Nanobody side chains at a helical site on a Klebsiella antirestriction protein

A surface that mixes hydrophobic side chains with lysines and small polar groups poses a double problem: a binder must cover the nonpolar parts without stranding the charges and hydroxyls among them. The largely helical site studied here, on an antirestriction protein from Klebsiella, was such a surface.

Target sequence: MKVKKIPQRQRMSFLPSLFGGYFLTGESFVFGFMDKYAKDYTGGHYEFMKAENGAMYLKPDNGYYLSLPNYFNEVISADFCGIIATSYALNWLIHKAHIKGNDQLFNLLLDRNQKLNDYIGTFKDKDYDLVKFAIN

Starting nanobody: QVQLQESGGGLVQAGGSLRLSCAASGSILSKYIVDWDRQAPGKQRELVATISPRGYTYYADSVKGRFTISRDNAKNTVYLQMNSLKPEDTAVYYCNAYRPGLNPGEDDYWGQGTQVTVSS

Predicted complex (target, then binder):
Amino acid sequence: MKVKKIPQRQRMSFLPSLFGGYFLTGESFVFGFMDKYAKDYTGGHYEFMKAENGAMYLKPDNGYYLSLPNYFNEVISADFCGIIATSYALNWLIHKAHIKGNDQLFNLLLDRNQKLNDYIGTFKDKDYDLVKFAIN
Amino acid sequence: QVQLQESGGGLVQAGGSLRLSCAASGSILSKYIVDWDRQAPGKQRELVATISPRGYTYYADSVKGRFTISRDNAKNTVYLQMNSLKPEDTAVYYCNAYRPGLNPGEDDYWGQGTQVTVSS
């Protein structure tokens, strides 16, 4: 499945399309996730990525060793770091939308999460198993 | 435990203005994302405006250009300036301060709400 890089000038269409009205929160979550769980992470530039099925994620400059509370501990590519971080952000925001009773936002985020999961489902067995373990 | 207190609600004529305040008990609001939500009778709660710790803002389309969210870190307070009010803006307004984390619901605080009523 092809994945495109979306230009930075389209930030204000990309981020709301991914996270709805919570896009400031969603972006902050991805940055905080990498800051907390990626070894030797010191920030950097993020690319906006969109797969052919409509899955979207933020991609850091590098891969990292991720160490997660669910005992995932692996060196992970930049793309997979971004996919994992974005998956956690979407799940966090889905919960937030639910407790706020914001059904429109909740359904948007469910759709974006489903598209990301469908994209993960196209991965080779090893890569699928790695990413699935990280997000569970 | 942080407590949030909204104030500044009330009755106002259409076309009028109100300023809502969200004050926190403690000096942590500067590190939190703050939303203003509203809920009209029989309606779902909706996001009105958001301000990030760095001052980036978001507005719902229904209020863009009329409402302004701002933060005064010295007073540990976030404001919602509401101009050109319409009867459709009638609702209970809530502030919500939170920091995203892996455990949903942690570091997530709510005020009790303040009523805004806009008469024709």

Every structure and every statement about binding came from a computed interface, and none from measurement.

In the starting model, the binder's CDR3 loop lay against target Phe29 and Trp92, while its aspartates paired with target Lys96 and Lys100. Its CDR1, CDR2 and framework covered the target stretch from Gly21 to Thr25. Each round edited the template, meaning the best design so far, and was judged against it.

In round 1, the variant with I33K and P104L showed a large loss in predicted affinity. Binder Ile33 had rested on target Thr25, and binder Pro104 on target Trp92 and His95. The variant could not be placed reliably, so neither edit could be singled out, and both were dropped.

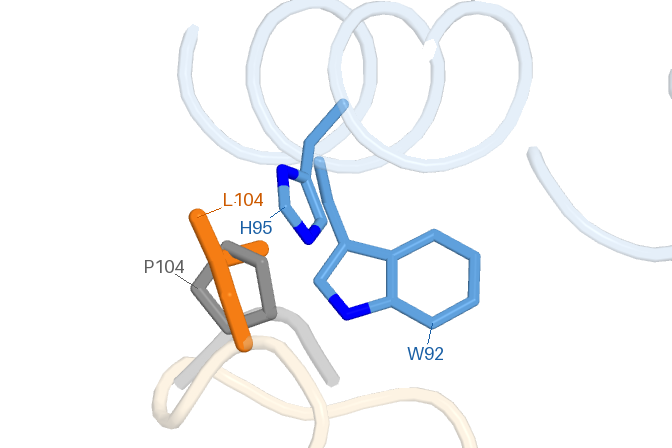
P104L beside target Trp92 and His95, with the old side chain gray, the new one orange and target residues blue. These views use one predicted model apiece and draw its polar contacts as dashes; some don't hold up in repeat predictions, and the text doesn't count them.

When I33F was applied in round 2, binding was predicted to go up. Isoleucine at this CDR1 position had reached only target Thr25, whereas phenylalanine also met target Leu24 and Ser28, its broad ring presumably covering the helix better. Binder Asp35 also gained a hydrogen bond to target Tyr22. The edit entered the template.

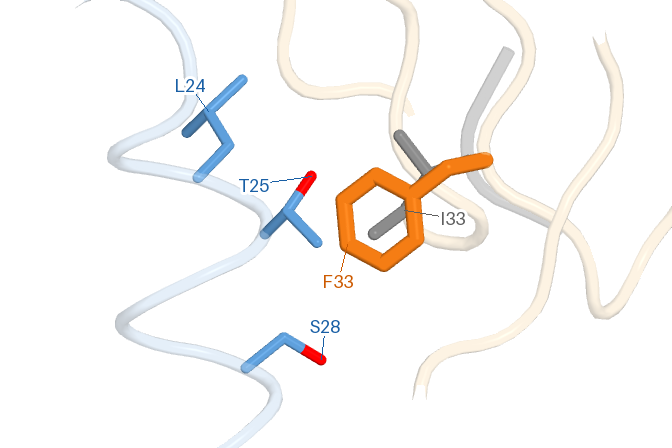
I33F beside target Leu24, Thr25 and Ser28.

The modelled outcome of Y56S in round 3 was improved engagement of the target. Both tyrosine and serine at this CDR2 position lay against target Leu24, so the contacts did not explain the gain. Ser56 was carried forward in the binder alongside Phe33.

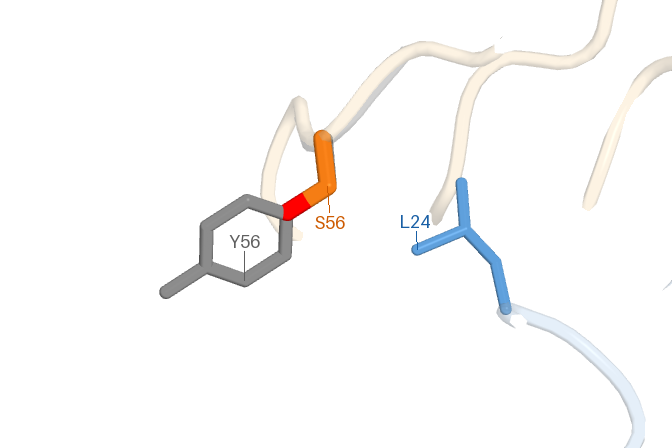
Y56S beside target Leu24.

With F33Y and P100L in round 4, the complex was expected to form far less readily. Binder Tyr33 hydrogen-bonded to target Ser28 but lost target Leu24. In CDR3, Leu100 kept the proline's partners and added target Ser28, while binder Tyr98 lost its packing against target Thr25. The two larger residues may have crowded one another, and neither was kept.

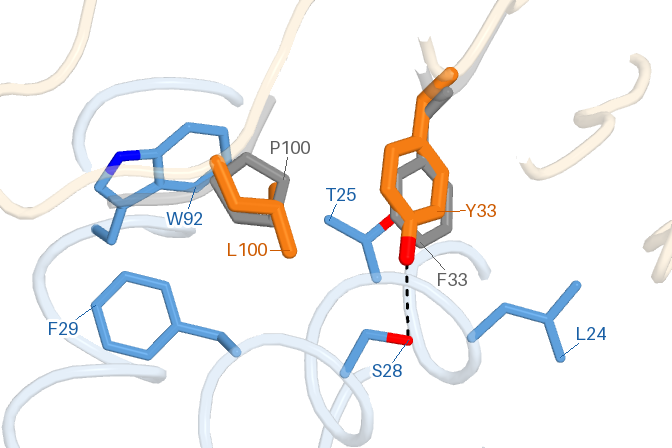
F33Y and P100L with target Leu24, Thr25, Ser28, Phe29 and Trp92.

In round 5, the reversion F33I gave a large loss in predicted affinity. Isoleucine again reached only target Thr25, and binder Pro100 lost its contact with that residue. This supported the value of the ring's wider reach, and the template kept phenylalanine.

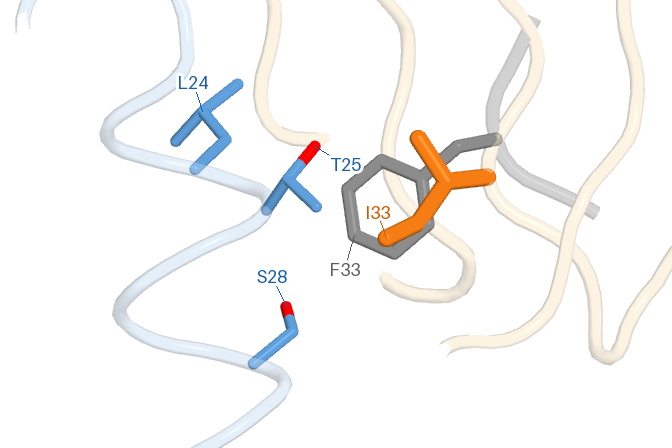
F33I with target Leu24, Thr25 and Ser28.

When F33P was applied in round 6, computed binding went down sharply. Proline touched target Thr25 and Ser28 but missed Leu24. Binder Asp35 also lost its salt bridge to target Lys100, and new contacts from the binder's aspartates to target Tyr22 and Thr25 apparently did not compensate. The edit was discarded.

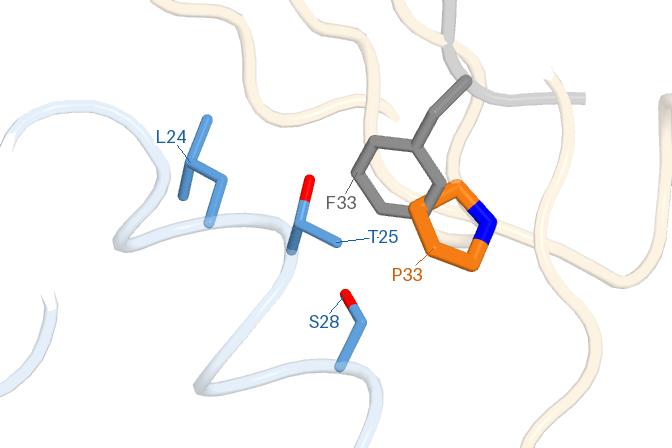
F33P near target Leu24, Thr25 and Ser28.

The predicted outcome of F33V with P104Q in round 7 was a large loss of engagement. Valine only grazed target Thr25, while glutamine left target His95 and scarcely reached Trp92. Packing thus thinned in two places, despite a new contact between binder Tyr58 and target Leu24, and the template stood.

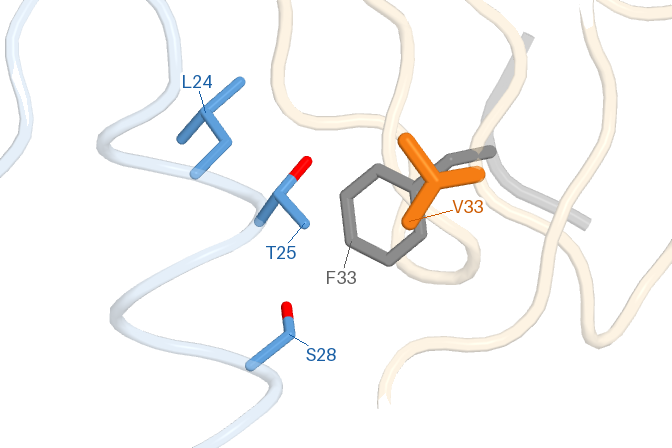
F33V beside target Leu24, Thr25 and Ser28.

After Y98F in round 8, the complex was expected to form less readily. The CDR3 ring still lay against target Thr25, Trp92 and Lys96, but its hydrogen bond to the threonine was gone. Because only a hydroxyl had been removed, that bond was the likely reason to prefer tyrosine, which stayed.

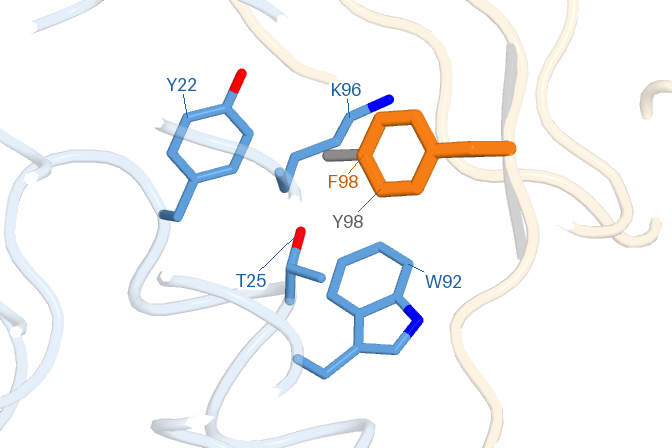
Y98F among target Tyr22, Thr25, Trp92 and Lys96.

In round 9, the variant with F33V and P104L lost predicted affinity. Valine again made only glancing contacts, but leucine preserved the packing against target Trp92 and His95. The loss was milder than in round 7, suggesting that a nonpolar residue suited binder position 104 better than glutamine in this setting. Neither edit was retained.

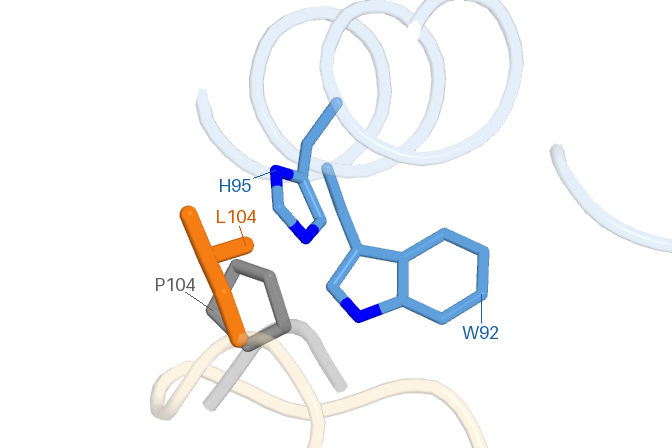
P104L with target Trp92 and His95.

When Y98T and D108L were applied in round 10, predicted binding fell steeply. Binder Thr98 hydrogen-bonded to target Lys96 but no longer reached target Thr25, and binder Leu108 traded a salt bridge with the lysine for contact with target Ile99. The same lysine gained binder Asp35 as a partner and lost its hydrogen bond to binder Asn96. Either edit could have been responsible, and both were dropped.

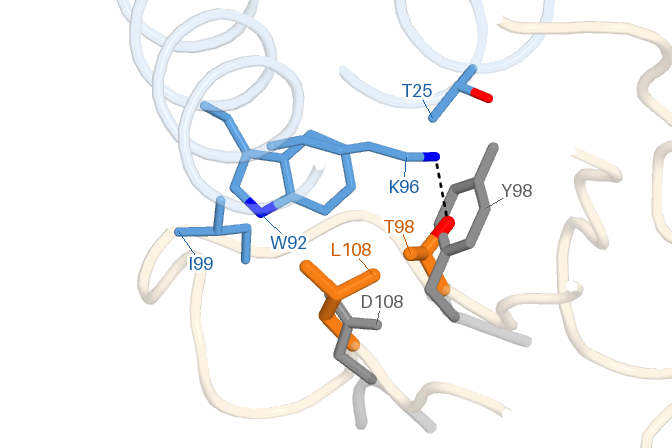
Y98T and D108L with target Thr25, Trp92, Lys96 and Ile99.

The computed outcome of D35Y in round 11 was a large loss of engagement. Binder Asp35 had formed a salt bridge with target Lys100, which a bulky neutral ring could not reproduce. That explanation remained tentative because the variant yielded no dependable model of the complex. The aspartate stayed.

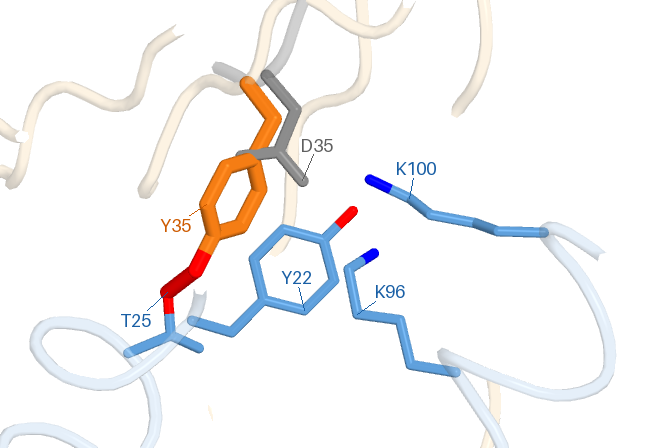
D35Y with target Tyr22, Thr25, Lys96 and Lys100.

With G101M and L102R in round 12, the complex was predicted to form more readily. Binder Gly101 had offered a backbone hydrogen bond to target Trp92, whereas methionine spread across target Phe29, Gly32, Phe33, Lys36 and Tyr37. Binder Leu102 had touched target Phe33, Tyr37, Pro69 and Tyr88, but arginine merely brushed target Lys36, and binder Pro104 left target Trp92 and His95. Methionine seemed to take over the leucine's hydrophobic role, although the edits were never separated. Both entered the template.

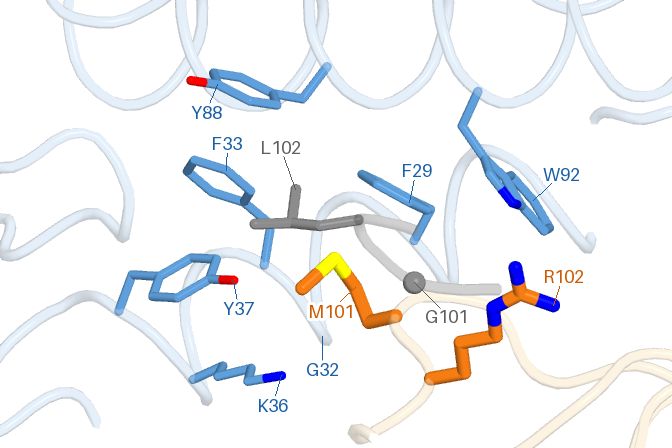
G101M and L102R with target Phe29, Gly32, Phe33, Lys36, Tyr37, Tyr88 and Trp92.

In round 13, the variant with M101F and N103Y showed a loss in predicted affinity. Phenylalanine met the same target residues as methionine, while binder position 103 went from grazing target Lys36 to having no lasting contact. A rigid ring may have fitted less well than a flexible chain, but the paired edits left this open. The template was unchanged.

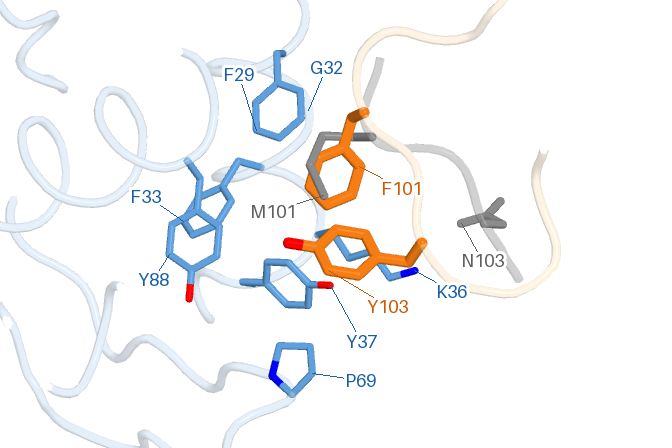
M101F and N103Y with target Phe29, Gly32, Phe33, Lys36, Tyr37, Pro69 and Tyr88.

When R99L was applied in round 14, modelled binding stayed about flat. Both side chains only skimmed target Trp92, which probably explained the tolerance. A new hydrogen bond from binder Asn103 to target Lys36 brought no evident benefit, and the template kept arginine.

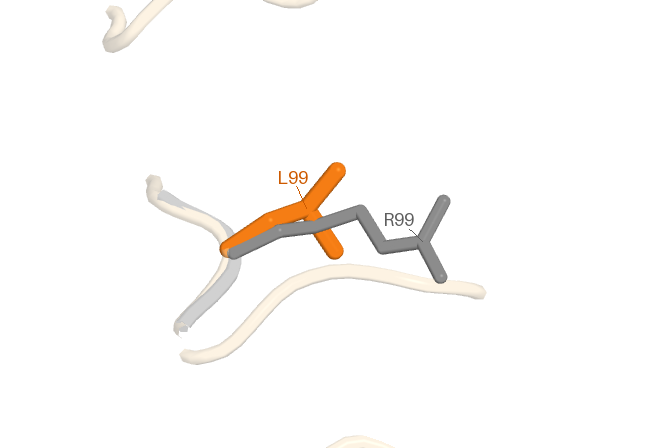
R99L, with no target residue near enough to be drawn.

The predicted outcome of Y98S with P104M in round 15 was a large loss of engagement. Serine scarcely reached target Thr25, Trp92 and Lys96. Binder Met104 met target Tyr88, where proline had only brushed target Lys36, but binder Met101 lost that lysine. Removing the tyrosine was a plausible cause, though not an isolated one, and both edits were dropped.

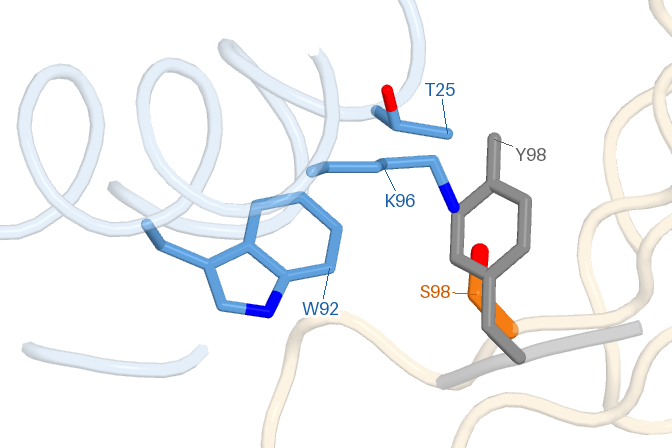
Y98S beside target Thr25, Trp92 and Lys96.

After Y98E in round 16, the complex was expected to form less readily. Glutamate made a salt bridge with target Lys96 but gave up target Trp92 and the hydrogen bond to target Thr25, while binder Asn96 lost its bond to the lysine. The charge pair apparently could not replace what tyrosine supplied, and the template stood.

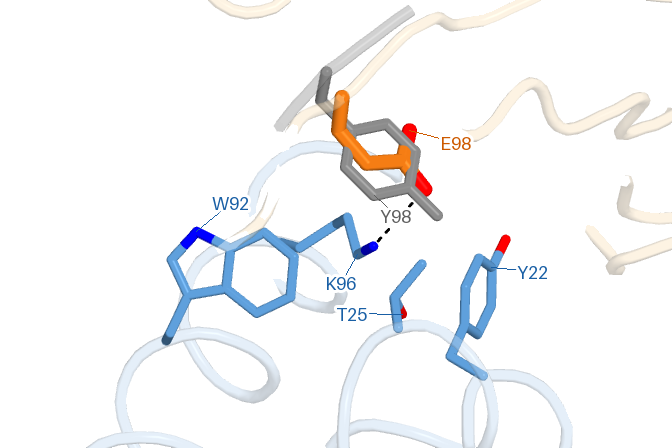
Y98E among target Tyr22, Thr25, Trp92 and Lys96.

The best design was therefore the template from round 12, which carried I33F, Y56S, G101M and L102R. Its interface was modelled with confidence, and its predicted binding was far better than that of the starting nanobody.

Final sequence: QVQLQESGGGLVQAGGSLRLSCAASGSILSKYFVDWDRQAPGKQRELVATISPRGSTYYADSVKGRFTISRDNAKNTVYLQMNSLKPEDTAVYYCNAYRPMRNPGEDDYWGQGTQVTVSS

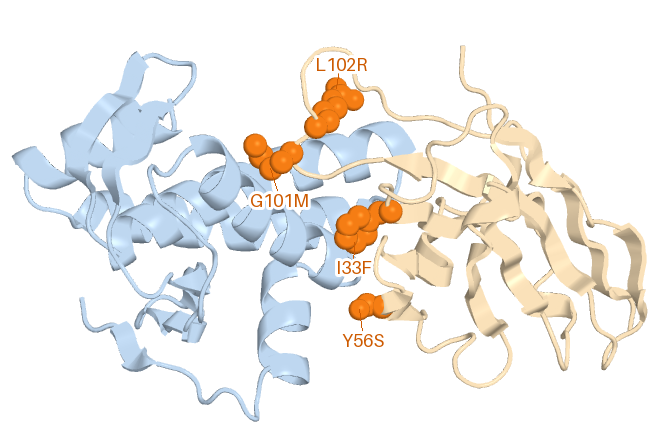
The final complex, with the target pale blue, the binder pale orange and the side chains that differ from the start as orange spheres.

Overall, the predictions favored a binder with phenylalanine at position 33, spanning target Leu24, Thr25 and Ser28, and tyrosine at 98, combining a ring against target Trp92 with a hydrogen bond to target Thr25. They preferred serine to tyrosine at binder position 56, and favored Met101 and Arg102 as a pair, with the methionine on the target's aromatic patch. In the best model, binder Asp35, Asp37 and Asn96 supplied polar partners for the target's lysines, and binder Leu47, Tyr58, Pro100 and Trp110 added packing, although most of these were never varied. The predictions argued against smaller aliphatic residues at binder position 33, losing the ring or hydroxyl at 98, and replacing the acid at 35 with a bulky aromatic. New hydrogen bonds or salt bridges were not enough when established packing was lost to make them.